Our target is a beta/gamma crystallin 'Greek key' domain-containing protein from Conidiobolus coronatus, possibly just one domain of it. The site we'll look at spans strands and loops, mixing hydrophobic and charged side chains. The binder is a 124-residue nanobody, numbered sequentially along its chain, as is the target. Every structure and outcome here is a model prediction, so experiments might tell a different story.

Here is the target: MKFILILPTLITSLSSRHLERRADGDTLSLYEHSSYNGREWKFTPRIFCKTLDGDARNQASSAHWRVKAPRNFKVQFYTEDNCRGNMKEWPGDQRYEDQPSNFGADGINDVIKSFRLVQQD

And here is the starting nanobody: QVQLQQSGGGLVQAGGSLRLSCAASGRTESIRAMGWFRQAPGKEREFVGGITASTGFTTYADSVRGRFTISRDDAKATVYLQMNSLKPEDTAVYYCATDLRVRVGGRLVDEVIWGQGTQVTVSS

Folding the sequences together gives this model.
Amino acid sequence: MKFILILPTLITSLSSRHLERRADGDTLSLYEHSSYNGREWKFTPRIFCKTLDGDARNQASSAHWRVKAPRNFKVQFYTEDNCRGNMKEWPGDQRYEDQPSNFGADGINDVIKSFRLVQQD
Amino acid sequence: QVQLQQSGGGLVQAGGSLRLSCAASGRTESIRAMGWFRQAPGKEREFVGGITASTGFTTYADSVRGRFTISRDDAKATVYLQMNSLKPEDTAVYYCATDLRVRVGGRLVDEVIWGQGTQVTVSS
């Protein structure tokens, strides 16, 4: 039943406008220190492997991201170039506060050399 | 066993539009994603955008967001890059790329296949 189907207008005005105003350029940041401290390096999370070739290489102790991806996507961090070697992953839609705050506890502190966003099948 | 054939490109004035195509052939069912990279003279190759094969999820570099659109035609195994509002800074060789996911020893490993490249030149 379409009672209050002026409601689609209200929903459009609040939710859709907010979503449309958000950049669709998702972000991923690597941080020099745990708990998102120290120098920050920003990247576009991408579905092709990104090999770190600058100051962030082997320096990340924590990471934060905002990714508008389906639940079956993962953010993967690798210990070698070209998304090779040991890997740790988190859901792409992991709650912001639950994202990796201490790569030391994950066993990959200061050894991350590449990362990607990948859709799991 | 996947080959990529690029088409499109050329010379266009600033503010203009171009559409690039990338047709895949061979074992296209192994394709997990397709995308576009570009390389300007004296610069490193940079990611432009990509699209997943399964859900059509797209990502774009910030420098092209809102101006470039990636789409696909599954029947032709072809991906398109629609480039609008072109700027001289968009001048580059554009490469199509495909991400193939293969199993090696129980692990999933990426293999990237590149197209031949196509020149896009944006004049002011």

At the outset, the binder's A33, F37, A97, D99 and V112 gather around the target's F48, while its CDR2 loop reaches the target's I47, F73 and Q119. Each design is compared with the parent sequence, meaning the best one so far.

We begin in CDR1, where the G35F form of the binder is predicted to grip the target far less tightly. The glycine only grazes the target's F48, and with phenylalanine the model finds no reliable arrangement of the complex. Presumably a large ring has no room here, so we keep the glycine.

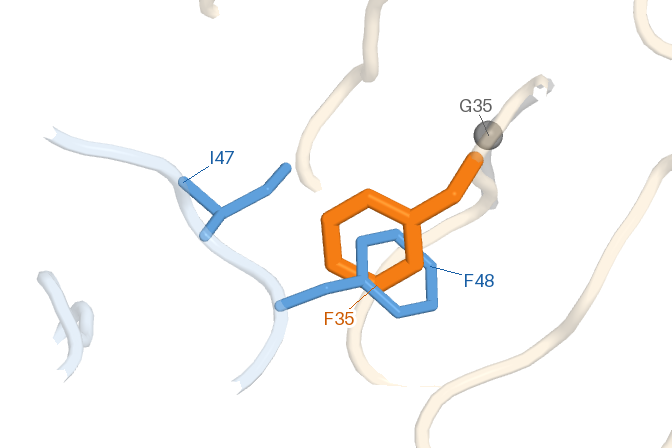
G35F overlaid on the parent's pose near target I47 and F48, with the old side chain gray, the new one orange and target residues blue. Here and below, any dashes link polar atoms that lie close in one sampled model; the discussion ignores those that don't recur across predictions.

Next is S54Y in CDR2, which roughly matches the parent sequence in predicted binding. Serine hydrogen-bonds to the target's Q119, whereas tyrosine just brushes it. That bond seems dispensable, but the ring offers no advantage, and serine stays.

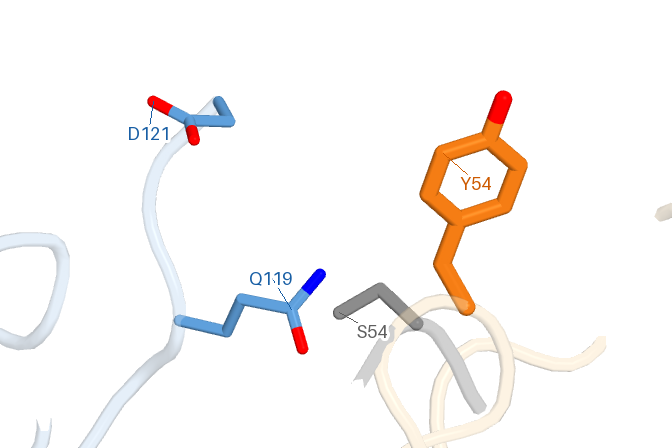
S54Y beside target Q119 and D121.

With T28I, T55S and T58I together, the modelled complex forms more readily. In CDR1, I28 gains a faint touch on the target's M1. In CDR2, S55 keeps threonine's hydrogen bond to the target's Q119 but loses its packing, and position 58 makes no lasting contact either way. Elsewhere, the binder's D110 gains a backbone hydrogen bond to the target's R84, and its A33 comes away from I47. We can't credit any single mutation, and all three enter the parent sequence.

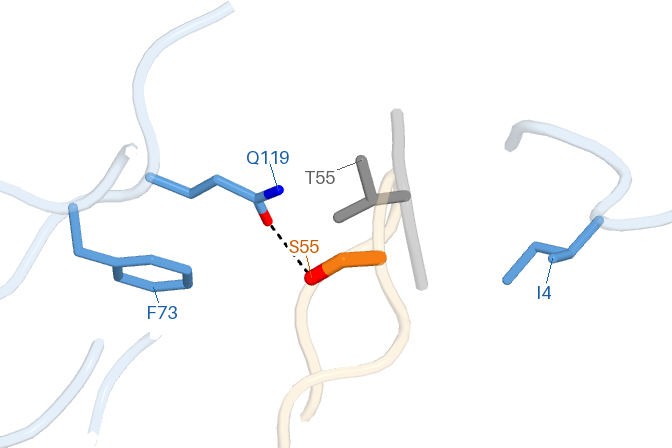
T55S with target I4, F73 and Q119.

Here's the takeaway for F57G: predicted binding deteriorates sharply. This CDR2 phenylalanine lies against the target's I47, A69, P70 and F73, a hydrophobic patch well suited to a ring. Glycine leaves no side chain to cover it, which probably explains why no convincing complex emerges. The ring stays.

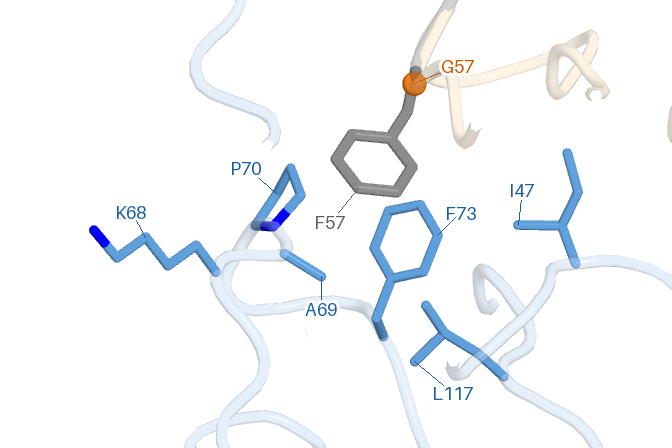
F57G overlaid on the parent's pose, with target I47, A69, P70 and F73.

If you make I28L, expected binding stays about where it is. Isoleucine's light touch on the target's M1 disappears, and leucine finds no regular partner. That suggests the touch matters little, though we retain I28.

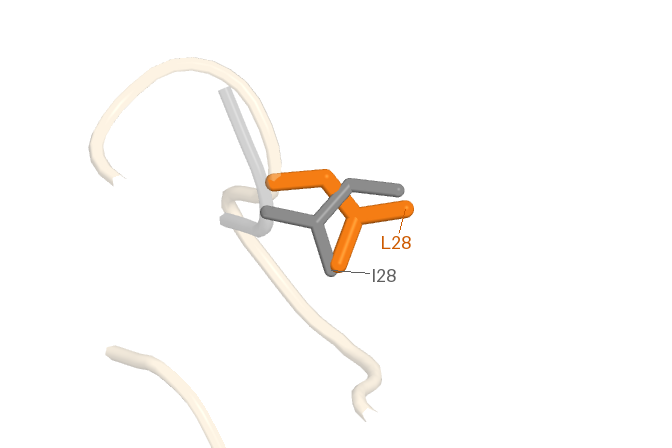
I28L, with no target residue near enough to draw.

The form carrying G50K, A97L and D110T is predicted to hold the target much more weakly. In the parent sequence, G50 in CDR2 skims the target's I47. In CDR3, A97 rests on the target's F48, and D110 has a salt bridge to R116 and a backbone hydrogen bond to R84. The variant has no dependable binding mode. Crowding from lysine or leucine could be responsible, as could the lost charge pair, and we discard all three without knowing which.

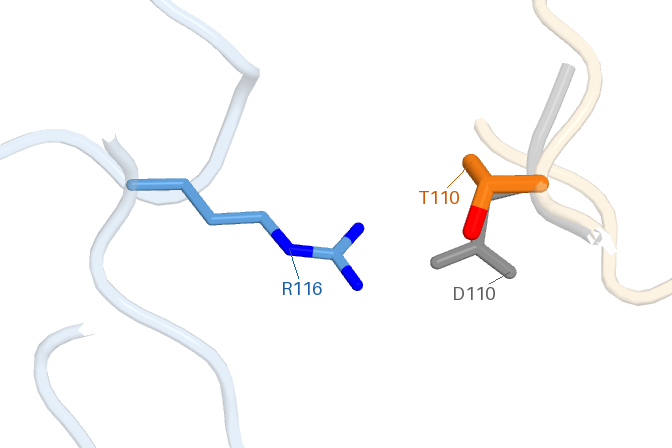
D110T overlaid on the parent's pose, beside target R116.

Back in CDR1, R32T falls far below the parent sequence in predicted binding. Arginine hydrogen-bonds to the backbone of the target's Q119, and with threonine the model cannot place the binder with confidence. The shorter side chain likely cannot span that gap, so arginine remains.

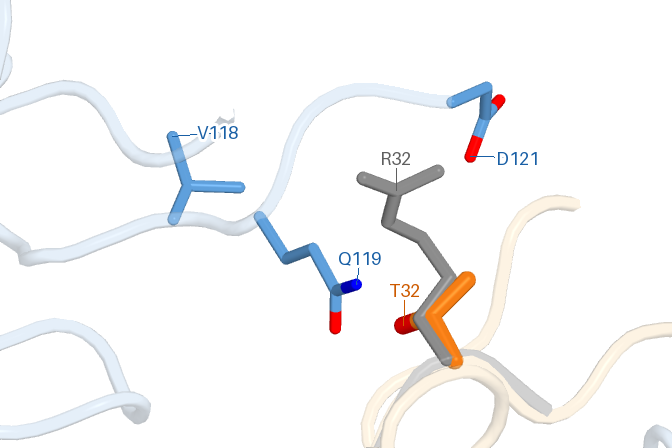
R32T overlaid on the parent's pose, near target V118, Q119 and D121.

Upon F57K, the computed complex forms much less readily. Again the ring leaves the target's I47, A69, P70 and F73, and no credible pose results. Lysine has length, but a flexible chain with a charged tip seems a poor cover for this patch. We drop it.

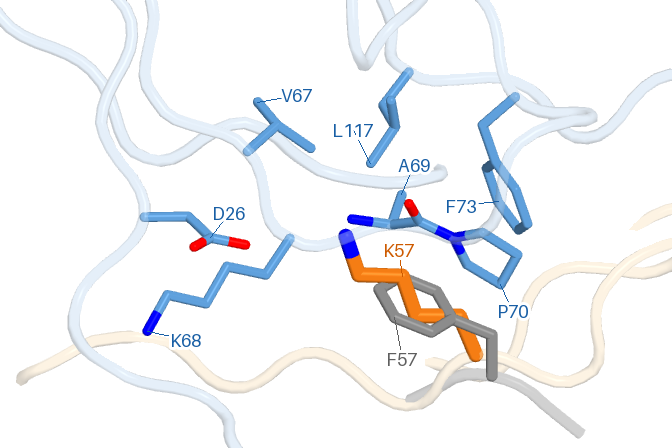
F57K overlaid on the parent's pose, with target D26, A69, P70 and F73.

For E111W in CDR3, the message is that predicted binding deteriorates badly. The glutamate has no consistent contact with the target, yet tryptophan leaves the binder's placement uncertain. The contacts don't explain this, though the bulk might disturb the loop. Glutamate stays.

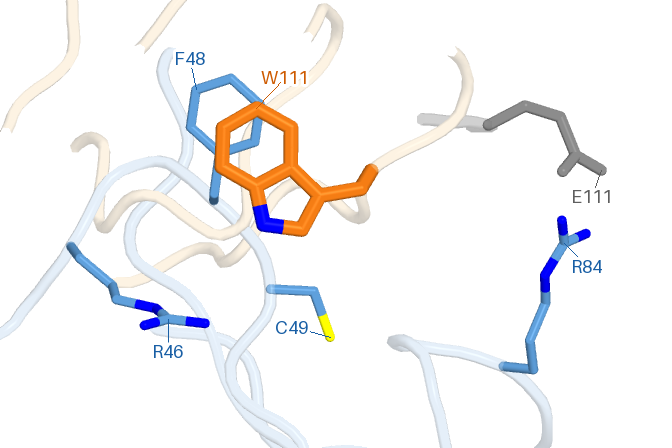
E111W overlaid on the parent's pose, near target R46, F48, C49 and R84.

Make V112L next door, and modelled binding stays roughly put. Leucine sits against the target's F48 just as valine does. Meanwhile the binder's A97 loses its contact with F48, and its framework R65 settles against the target's D24. Either aliphatic side chain appears to serve, and we keep valine.

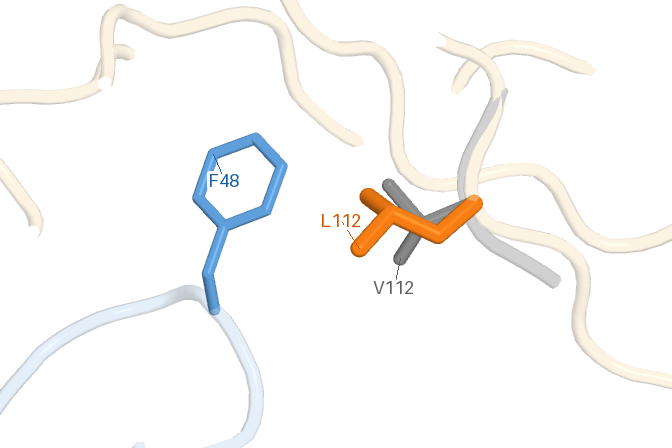
V112L beside target F48.

The F57Y form is expected to grip the target about as tightly as the parent sequence. Tyrosine preserves the packing on the target's I47, A69, P70 and F73, adds R22 and A23, and hydrogen-bonds to D26. The binder's R65 also meets the target's D24. These extra contacts bring no clear gain, so the mutation isn't adopted here.

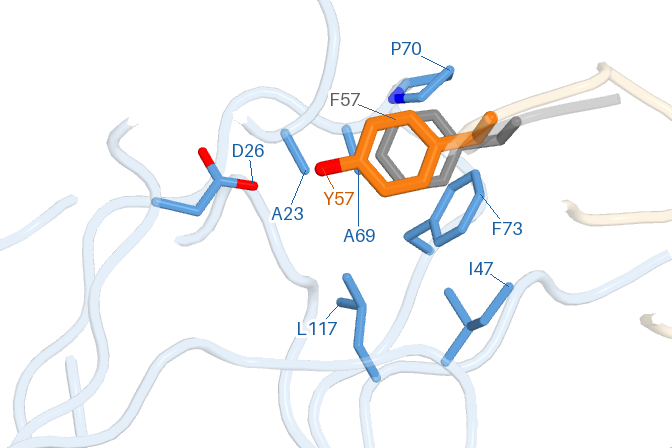
F57Y with target A23, D26, I47, A69, P70 and F73.

Now D110W, which outperforms the parent sequence in predicted binding. The salt bridge to the target's R116 goes, while the backbone hydrogen bond to R84 survives. Tryptophan lies against the target's R116 and V118 and hydrogen-bonds to Y78. The binder also shifts, and its T52 now presses on the target's Q119. A broad ring with a hydrogen-bond donor plausibly suits these strands better than a small acid does. W110 joins the parent sequence.

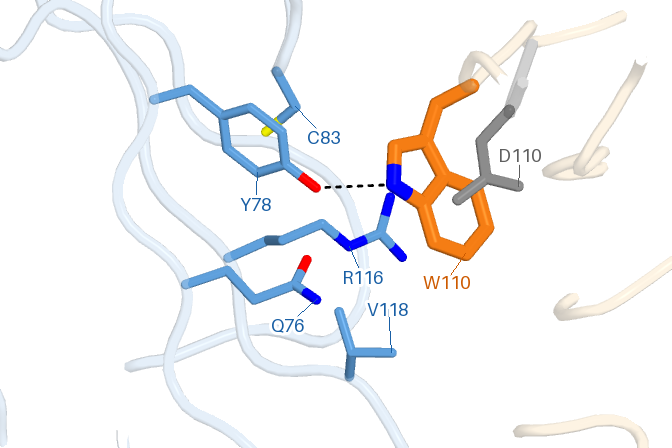
D110W with target Y78, R116 and V118.

With R32V, I51E and F57L, the modelled complex forms far less readily. Beforehand, R32 lightly touches the target's Q119 and D121, I51 in CDR2 grazes I47, and F57 covers A69, P70 and F73. Afterward there is no trustworthy pose. Losing the arginine or the ring would fit what we've seen, and a charge at 51 might unsettle the fold, but we can't separate these effects. None is kept.

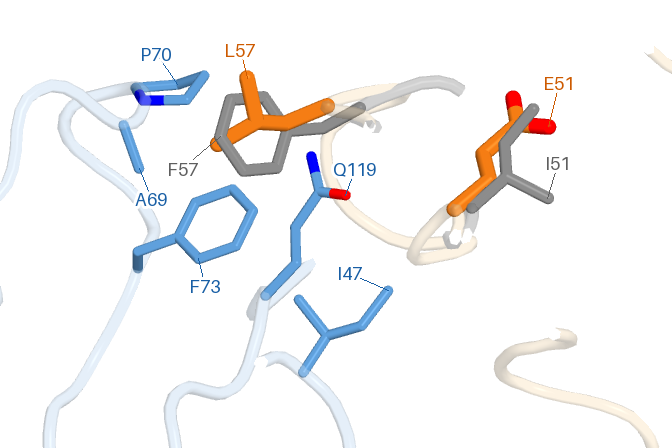
F57L and I51E overlaid on the parent's pose, with target I47, A69, P70, F73 and Q119.

Here's the takeaway for F57Y, now made alongside W110: predicted binding improves. The ring still covers the target's A69, P70 and F73, and the hydroxyl adds a hydrogen bond to D26. That bond also appeared last time, so it can't be the whole explanation. Perhaps the shifted pose lets tyrosine contribute more. We carry Y57 forward.

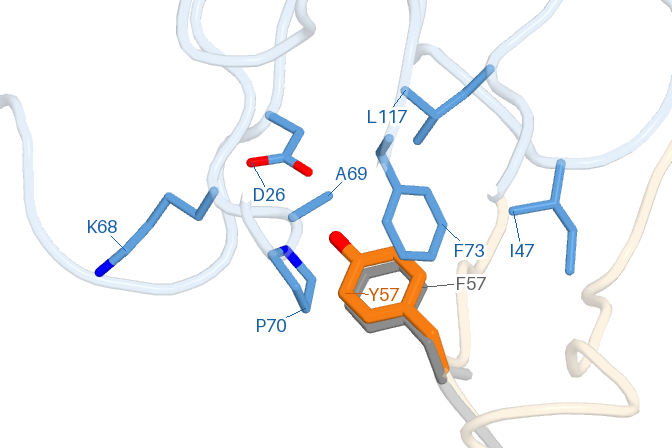
F57Y with target D26, A69, P70 and F73.

If you make R32E, predicted binding goes down steeply. In this parent sequence, arginine hydrogen-bonds to the backbone of the target's Q119 and forms a salt bridge with D121, while glutamate holds on to nothing. The binder shifts, its T52 losing packing on Q119 as its A33 and Y57 pick up the target's I47 and K68, respectively. Like threonine, glutamate lacks arginine's reach and positive charge, and it may also repel D121. Arginine stays.

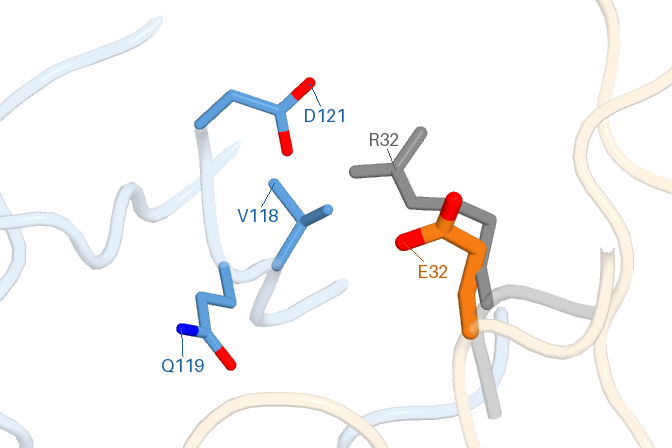
R32E near target V118, Q119 and D121.

The best design overall therefore carries T28I, T55S, F57Y, T58I and D110W. It is predicted to bind far better than the starting nanobody, with a confidently modelled interface.

Here is its sequence: QVQLQQSGGGLVQAGGSLRLSCAASGRIESIRAMGWFRQAPGKEREFVGGITASSGYITYADSVRGRFTISRDDAKATVYLQMNSLKPEDTAVYYCATDLRVRVGGRLVWEVIWGQGTQVTVSS

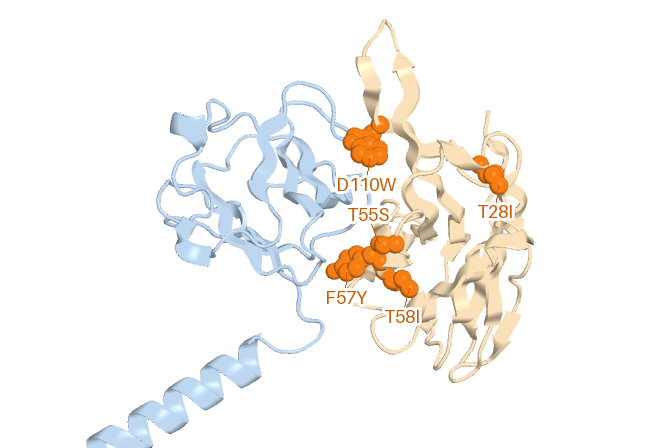
The whole final complex, with the target pale blue, the binder pale orange and the side chains that differ from the start as orange spheres.

So what does this target want? The predictions favor an aromatic ring at binder position 57 over the target's A69, P70 and F73, preferably tyrosine once W110 is present. They favor tryptophan at 110, against the target's Y78, R116 and V118, and arginine at 32, reaching the target's Q119 and D121. They also favor a snug, largely hydrophobic surround for the target's F48, with glycine at binder position 35 and valine or leucine at 112. Small polar residues at 52, 54 and 55 supply hydrogen bonds to the target's Q119, although 54 also tolerates tyrosine.

The predictions argue against a large ring at 35 or 111, glycine or lysine at 57, and a short or acidic side chain at 32. And they suggest judging each mutation in context, since the same tyrosine is neutral in one parent sequence and helpful in another.